A nanobody against coral suppressor of cytokine signaling 2

The starting design is a nanobody that rests its three CDR loops and part of its framework against suppressor of cytokine signaling 2 from stony corals (Scleractinia). All structures and binding effects here are computed, and none has been measured. Residues are numbered sequentially along each chain, not by an antibody scheme.

Target sequence: MSTKPSQSSLQRGSYLDKVLETLKTSGFYWGTLNANQSKALLIKKKPGSFLIRASSDPKHLFTLSLRTELGVTNIRIVMCDGKFSLDQNNGTSAHAGGNQQGSPKFDCVVKLVFYYILLSKRRNNRQKSSYAGTRDKVAHLSLTSPLYKEVSSLKHLCRRTLNRQLIGESVHRLPVPSKLKVYLRSYQYPV

Starting design: QVQLVESGGGLVQPGGSLRLSCAASGFTLKDNHMSWVRQAPGEGFEWVSSIDSDGVTSDGDSAKGRFTTSRDDAKNTLYLQMSNLQPEDTGVYYCATYRLLSGGLLRRSWGQGTQVTVSS

Structure prediction before any mutation:
Amino acid sequence: MSTKPSQSSLQRGSYLDKVLETLKTSGFYWGTLNANQSKALLIKKKPGSFLIRASSDPKHLFTLSLRTELGVTNIRIVMCDGKFSLDQNNGTSAHAGGNQQGSPKFDCVVKLVFYYILLSKRRNNRQKSSYAGTRDKVAHLSLTSPLYKEVSSLKHLCRRTLNRQLIGESVHRLPVPSKLKVYLRSYQYPV
Amino acid sequence: QVQLVESGGGLVQPGGSLRLSCAASGFTLKDNHMSWVRQAPGEGFEWVSSIDSDGVTSDGDSAKGRFTTSRDDAKNTLYLQMSNLQPEDTGVYYCATYRLLSGGLLRRSWGQGTQVTVSS
């Protein structure tokens, strides 16, 4: 099969550039921070604190580093068919197709992170010290507090605050100039 | 199917040393977050030390400077080297792991524990 690096390769490269740009905009992407450095930052933070970094594993682009009650742990972010999910150590397939079942897939790493933050909020009312104070066999992943690399610009801080208020609403309905609508549409997460 | 079996505990005099082992089966230890946790008589669980999949260790306050966590990937075994043991270190020592399952669930696996007793 003779194919040149095609429009698909260029579109994929542009797609990944956009994913990375959104991740950099989040403020919790720490780039090439290594595992020792991520531990140093997170170990003094409360459980649920996290950051995203470039993976040291050549098979993965990104790693989620998370402070738990039992130290700092790292979860690799898998990309499959242009979508991201958290890596699972599931030795047996849950489905006949051999696909990674039940792990939601997202076209953006920040969206993936926000999903797990929401999931953690729903569960925090029922669990106080799930990792250290109990021998329960199953618990929920707890992501609560992004570790921001820098103080974000006032403009971006305002955007995040506005995004908290716009739940389910469309930016185009806001009574603001078109240029500001473009800015708001480029990052639609409250984190 | 996941099993963690601790060993190497025993009676030791203050200032002494012990090396605990945790044999893992049913999963690949080096791909997972592994922790040592202890429970003194009549107390809750205390995090001692952990090692992540990149080999980076994190120590709890009580372990700092005295305990070293390591692993042997070929033997699928986690180790805790304890030195300068004191009576306050007496307790049952467990190894534990977290595994991410689908749907954002974490499965915790704990061993049965091994007793460490520090007394003169």
């Amino acid at each position: 099969m003779s194919t040149k690096p095609s429009q698909s390769s260029l579109q994929r490269g542009s797609y990944l550039d956009k994913v990375l740009e959104t991740l950099k905009t989040s403020g919790f992407y720490w780039g090439t921070l290594n595992a020792n450095q991520s531990k140093a930052l997170l170990i003094k933070k409360k459980p649920g604190s996290f950051l995203i970094r470039a993976s040291s594993d050549p098979k993965h682009l990104f790693t989620l580093s998370l402070r738990t009650e039992l130290g700092v742990t790292n979860i690799r972010i898998v990309m499959c068919d242009g979508k991201f999910s958290l890596d699972q150590n599931n030795g047996t397939s849950a489905h006949a197709g051999g696909n990674q079942q039940g792990s939601p897939k997202f076209d953006c790493v920040v969206k993936l992170v926000f999903y797990y933050i929401l999931l953690s909020k729903r569960r925090n009312n029922r669990q106080k010290s799930s990792y250290a104070g109990t021998r329960d066999k199953v618990a929920h992943l707890s992501l609560t507090s992004p570790l921001y690399k820098e103080v974000s610009s006032l403009k971006h801080l305002c955007r995040r605050t506005l995004n908290r208020q716009l739940i389910g609403e469309s930016v185009h309905r806001l009574p603001v100039p078109s240029k500001l609508k473009v800015y708001l549409r480029s990052y639609q997460y409250p984190v | 199917q996941v099993q963690l079996v601790e060993s190497g505990g025993g009676l030791v005099q203050p200032g002494g040393s012990l090396r605990l082992s945790c044999a893992a089966s049913g999963f690949t230890l080096k791909d997972n977050h592994m922790s040592w946790v202890r429970q003194a008589p009549g107390e809750g669980f205390e995090w001692v030390s952990s090692i992540d999949s990149d080999g980076v260790t994190s120590d709890g306050d009580s372990a700092k400077g005295r305990f070293t966590t390591s692993r042997d990937d070929a033997k699928n075994t986690l180790y805790l080297q304890m030195s300068n043991l004191q009576p306050e270190d007496t307790g049952v020592y467990y190894c534990a792991t977290y595994r991410l399952l689908s749907g954002g669930l974490l499965r915790r696996s704990w061993g049965q524990g091994t007793q460490v007793t520090v007394s003169s």

The binder's H33, S35, W47 and S50 gather around the target's L70 loop. CDR2 lies against the target helix bearing A35 and K39, with binder D54 forming salt bridges to target R53 and R76. CDR3 pairs its backbone with the target's K137 to L141 stretch, while framework F45 and W110 pack against target R135.

Mutations are always in the binder. Each mutant is made from, and compared with, the running best, initially the starting design.

Q: What does H33->K/D54->G do?

A: The predicted effect is negative. H33 in CDR1 hydrogen-bonds to the target's L70 backbone and touches T73, while D54 in CDR2 pairs with target R53 and R76. Glycine cannot form those salt bridges, a plausible cost, but the mutant cannot be placed reliably and either mutation could be responsible.

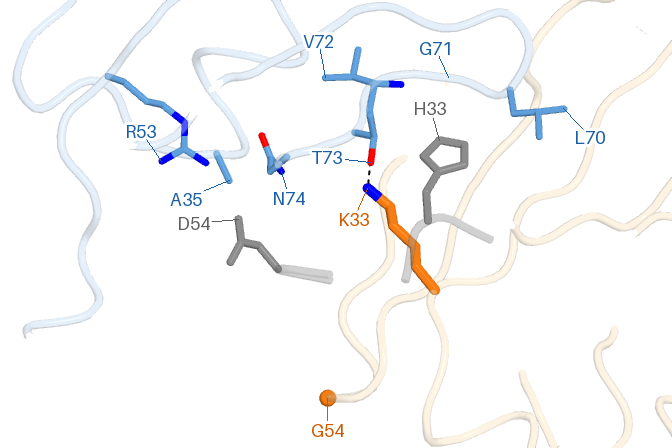
H33->K/D54->G near target A35, R53 and L70 to N74, with old side chains gray, new ones orange and target residues blue. Here and below, any dashes link polar atoms that lie close in one sampled model; some don't hold up in repeat predictions, and the text doesn't count them.

Q: How does S50->M/L106->N fare?

A: Its predicted effect is negative. S50 in CDR2 hydrogen-bonds to the target's L70 backbone, and L106 in CDR3 lies against target L141. Methionine lacks the hydroxyl and asparagine is a poor partner for leucine, though with no trustworthy model of the complex these explanations are guesses.

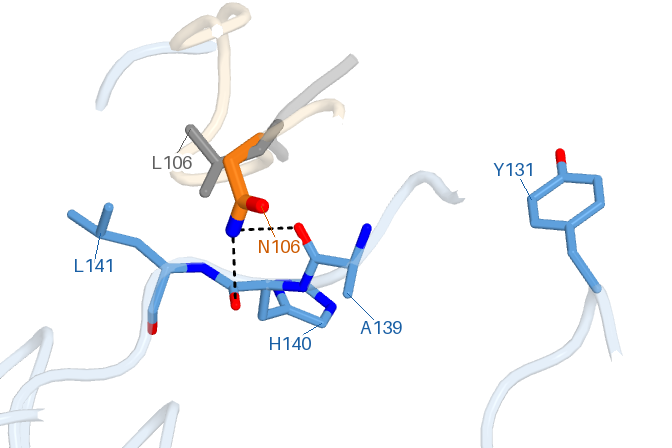
L106->N beside target Y131, A139, H140 and L141.

Q: What about S50->G alone?

A: The predicted effect is negative, and the binding arrangement is uncertain. Glycine removes the hydroxyl that reaches the target's L70 backbone and may also loosen CDR2.

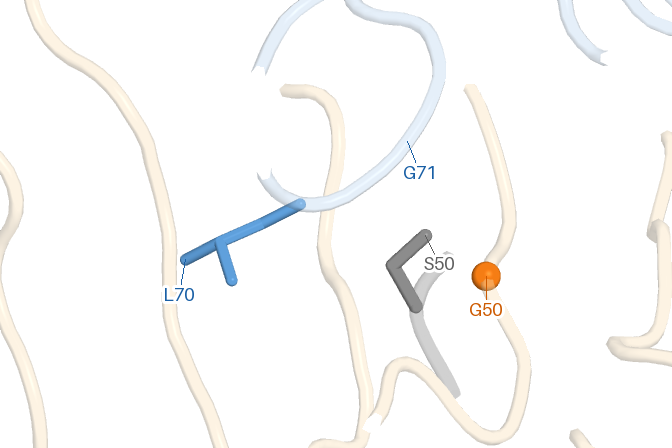
S50->G beside target L70 and G71.

Q: What follows from V56->N?

A: A negative effect is predicted. V56 in CDR2 sits against target A35, N36 and K39. A polar amide may suit that helix surface less well, but no dependable model shows where it goes.

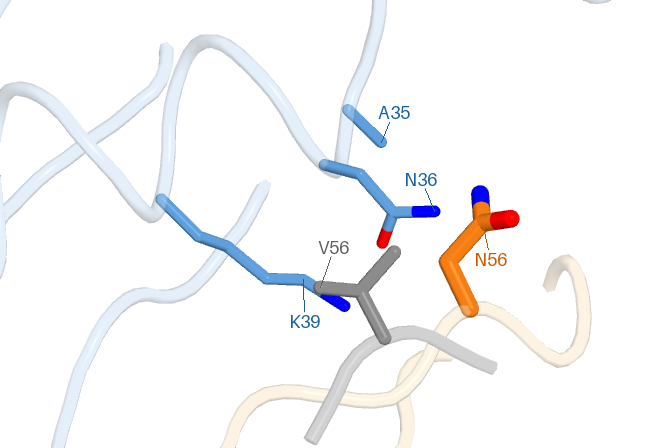
V56->N beside target A35, N36 and K39.

Q: How does D52->Q/L101->Y compare?

A: The predicted effect is negative. D52 in CDR2 hydrogen-bonds to target N74, while L101 in CDR3 only grazes target Q88. The longer glutamine might spoil that bond, but the mutant's placement is unresolved and tyrosine could also be responsible.

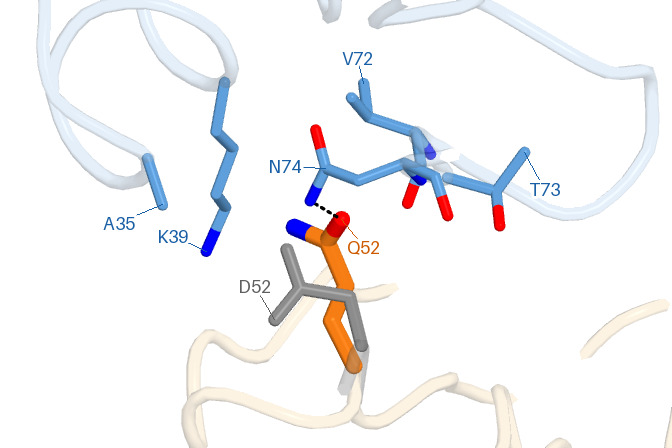
D52->Q near target A35, K39, V72, T73 and N74.

Q: What happens with D54->E/L100->H/R108->S?

A: The predicted effect is positive, and this becomes the running best. E54 keeps the salt bridge to target R53 and gains a hydrogen bond to target S56, though the R76 bridge is absent here. In CDR3, H100 retains leucine's contact with target L86, adds I75 and bonds to the D87 and N89 backbones. S108 gives up arginine's contacts with target Y131 and T134 but still pairs with the K137 backbone. The added polar contacts may help, though no single mutation can be credited.

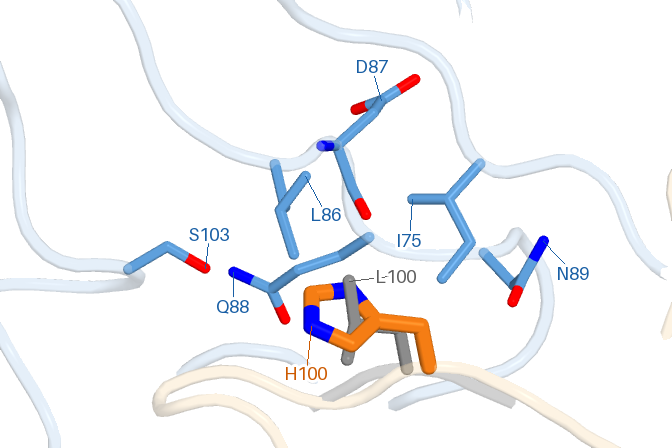
L100->H among target I75, L86 to N89 and S103.

Q: What does H33->L do?

A: Its predicted effect is positive, so it is carried forward. Histidine's hydrogen bonds to the target's L70 and V72 backbones give way to leucine packing along L70, G71, V72 and T73. Binder S50 also loses its bond to target L70. A close nonpolar fit on this loop appears to be worth more than those bonds.

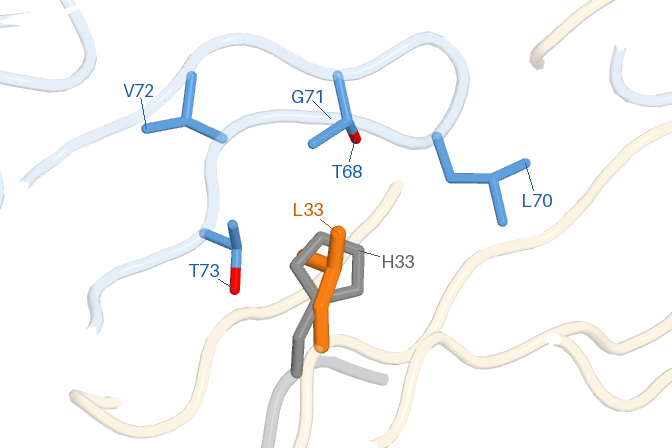
H33->L beside target T68 and L70 to T73.

Q: How does H100->L/S108->L fare?

A: The predicted effect is neutral, and the running best stays. L100 touches target I75 and L86 as histidine does, but lacks the bonds to D87 and N89. L108 keeps the backbone pairing with target K137 while losing serine's other bonds. Those polar contacts seem dispensable, unless the mutations offset each other.

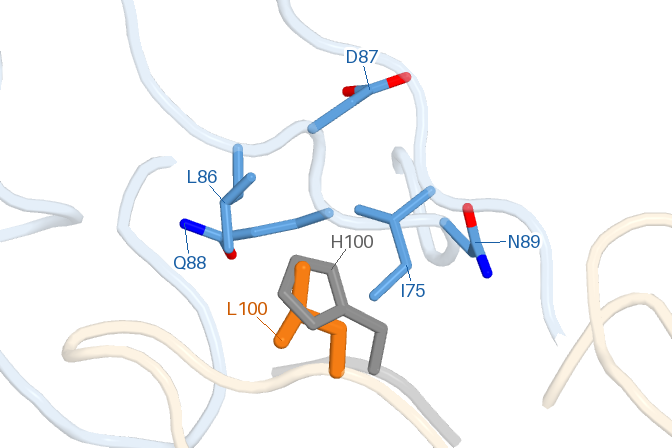
H100->L beside target I75 and L86 to N89.

Q: What does V56->N do in the current running best?

A: The predicted effect is negative. Of valine's target partners A35, N36 and K39, asparagine keeps only N36. The binder also loses the D52 bond to target N74 and the E54 bridge to target R53, despite small gains elsewhere. Valine probably seats CDR2 so that its neighbours reach their partners.

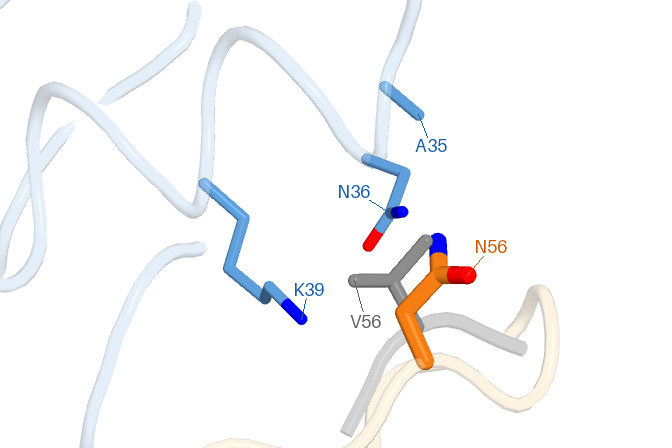
V56->N against target A35, N36 and K39.

Q: What comes of L101->F/G103->D/L105->H?

A: Together these CDR3 mutations have a negative predicted effect. F101 loses leucine's faint touch on target V138. The backbone bond at binder position 103 switches from target S103 to R123, and H105 also meets R123, abandoning V138 and H140. The loop tip seems to shift away from its former seat.

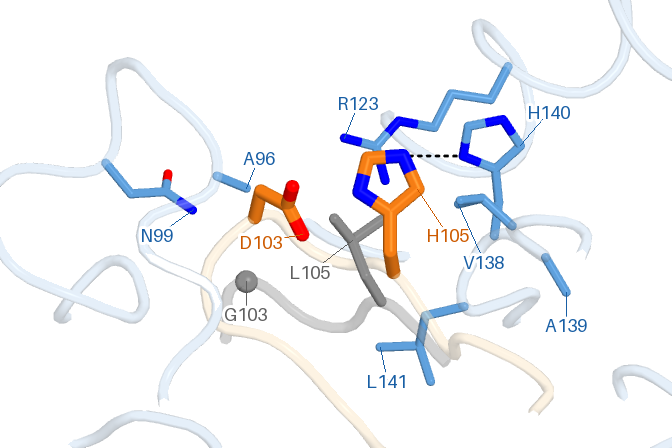
L105->H/G103->D with target A96, N99, R123 and V138 to L141.

Q: And S53->D/E54->D/Y98->F?

A: A negative effect is predicted. D53, where serine only brushed target N74, gains a salt bridge to target R76, but the shorter D54 loses target R53 and S56. F98 in CDR3 keeps target T68 and L70 and adds Y131. The new bridge may not repay the lost reach, although the three mutations cannot be separated.

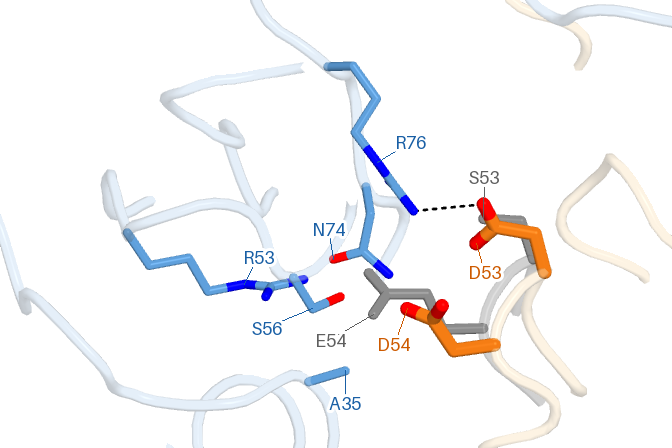
E54->D/S53->D near target A35, R53, S56, N74 and R76.

Q: What does S58->T do?

A: The predicted effect is negative. Serine and threonine at this CDR2 position both rest against target K39 and I43, so the contacts do not explain the result.

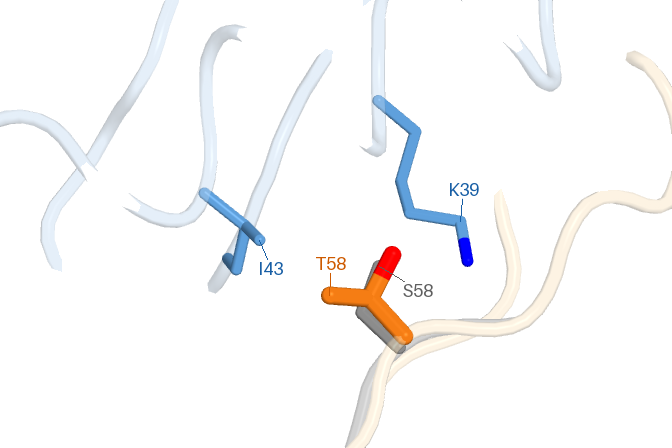
S58->T beside target K39 and I43.

Q: How does Y98->L/R99->E compare?

A: For this CDR3 pair the predicted effect is positive, making it the running best. L98 keeps target T68 and L70 and adds T73. E99 settles against target N89, which arginine scarcely reached, and binder D31 gains a backbone bond to the same residue. A closer fit at both sites may explain the gain, but neither mutation is tested alone.

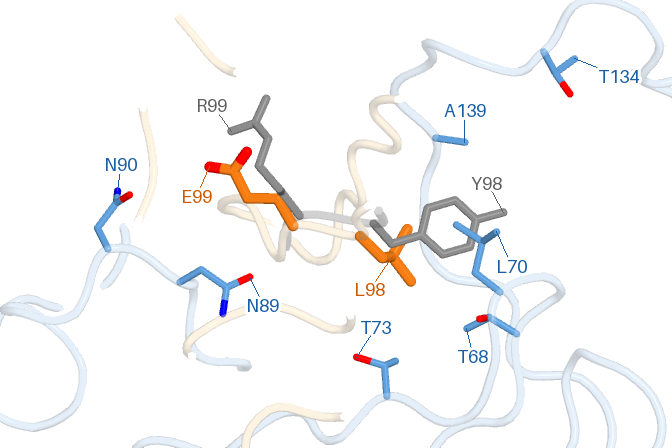
Y98->L/R99->E with target T68, L70, T73, N89, N90, T134 and A139.

Q: What happens with L105->N/S108->D?

A: The predicted effect is negative. N105 still touches target V138 and hydrogen-bonds to H140, but loses leucine's packing on A139 and H140. D108 loses the backbone pairing with target K137 and only skims L70, T134 and D136. Its charge may sit poorly near target D136, loosening the strand pairing.

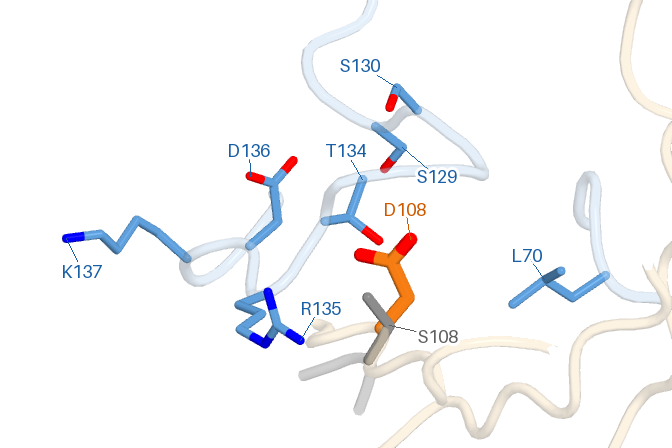
S108->D near target L70, S129, S130 and T134 to K137.

Q: What about S50->V/G103->E/L106->M?

A: The predicted effect is strongly negative. V50, like serine here, makes little contact with target L70. E103 trades a backbone bond to target S103 for packing on S103 and P104. M106 keeps target A139 and L141 and adds I75. Elsewhere, binder W47 loses both its packing and its hydrogen bond to target L70. Valine may displace this neighbouring tryptophan, though the cause is not isolated.

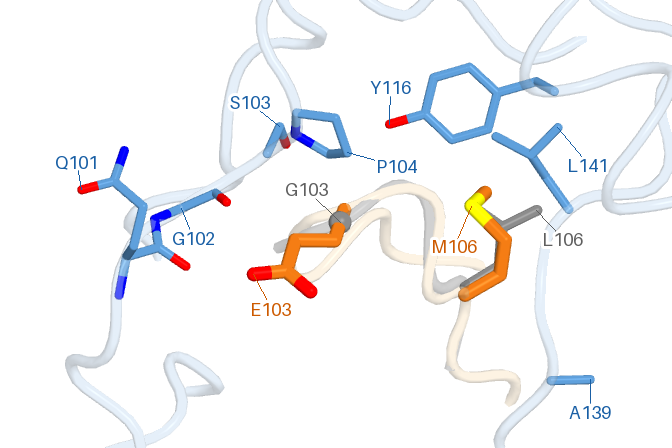
L106->M/G103->E with target Q101 to P104, Y116, A139 and L141.

Q: How does L98->Y/L105->D fare?

A: Its predicted effect is negative. Y98 gains a hydrogen bond to target T68 but loses T73. D105 leaves target V138, A139 and H140 for a salt bridge with R123, and binder E99 and H100 lose contacts with target N89. The bridge may draw CDR3 out of position, though tyrosine could share the cost.

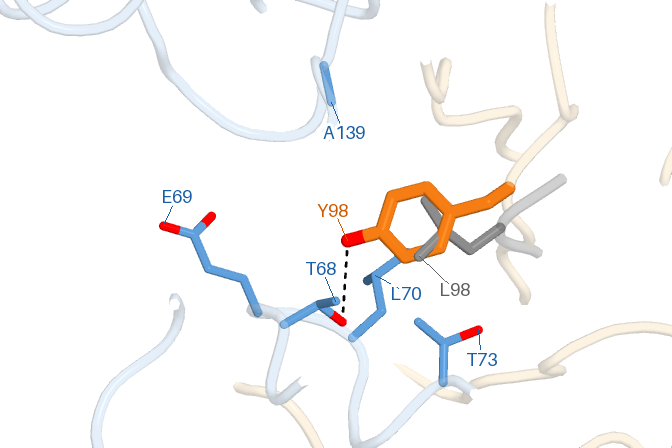
L98->Y beside target T68, E69, L70, T73 and A139.

The overall best carries H33->L/D54->E/Y98->L/R99->E/L100->H/R108->S. Relative to the starting design, the predicted effect is strongly positive, and the interface is modelled with confidence.

Final design: QVQLVESGGGLVQPGGSLRLSCAASGFTLKDNLMSWVRQAPGEGFEWVSSIDSEGVTSDGDSAKGRFTTSRDDAKNTLYLQMSNLQPEDTGVYYCATLEHLSGGLLRSSWGQGTQVTVSS

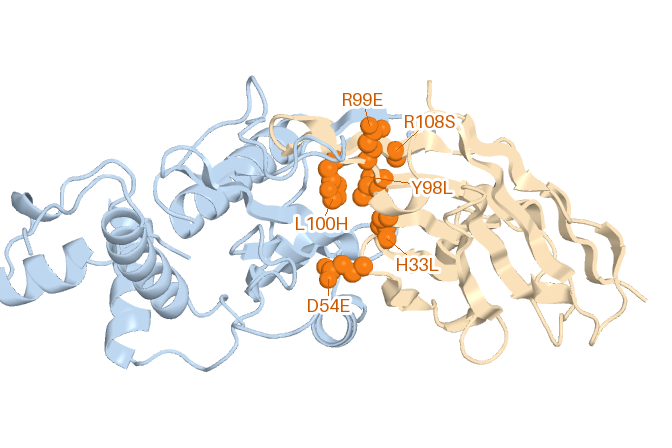
The whole final complex, with the target pale blue, the binder pale orange and side chains that differ from the start as orange spheres.

The predictions favor nonpolar packing around the target's L70 loop, supplied by binder L33, W47 and L98, with leucine at 33 the clearest single gain. In CDR2 they favor small serines at 50 and 58, valine at 56 against the target helix, D52 facing target N74, and glutamate at 54, which reaches target R53, S56 and R76 in the final model.

In CDR3, the favored design places E99 and H100 against target N89, although leucine at 100 is tolerated alongside L108. It keeps glycine at 103, nonpolar leucines at 105 and 106, and backbone pairing from binder positions 104, 106 and 108 to target L141, A139 and K137. Framework F45 and W110 continue to pack against target R135.

The predictions argue against asparagine at 56, threonine at 58 and replacing S50. Polar residues at 105 and acids at 103 or 108 also look unpromising, though they appear only in combined mutants. On this target, a new hydrogen bond or salt bridge is not expected to help when it comes at the cost of established packing or backbone pairing.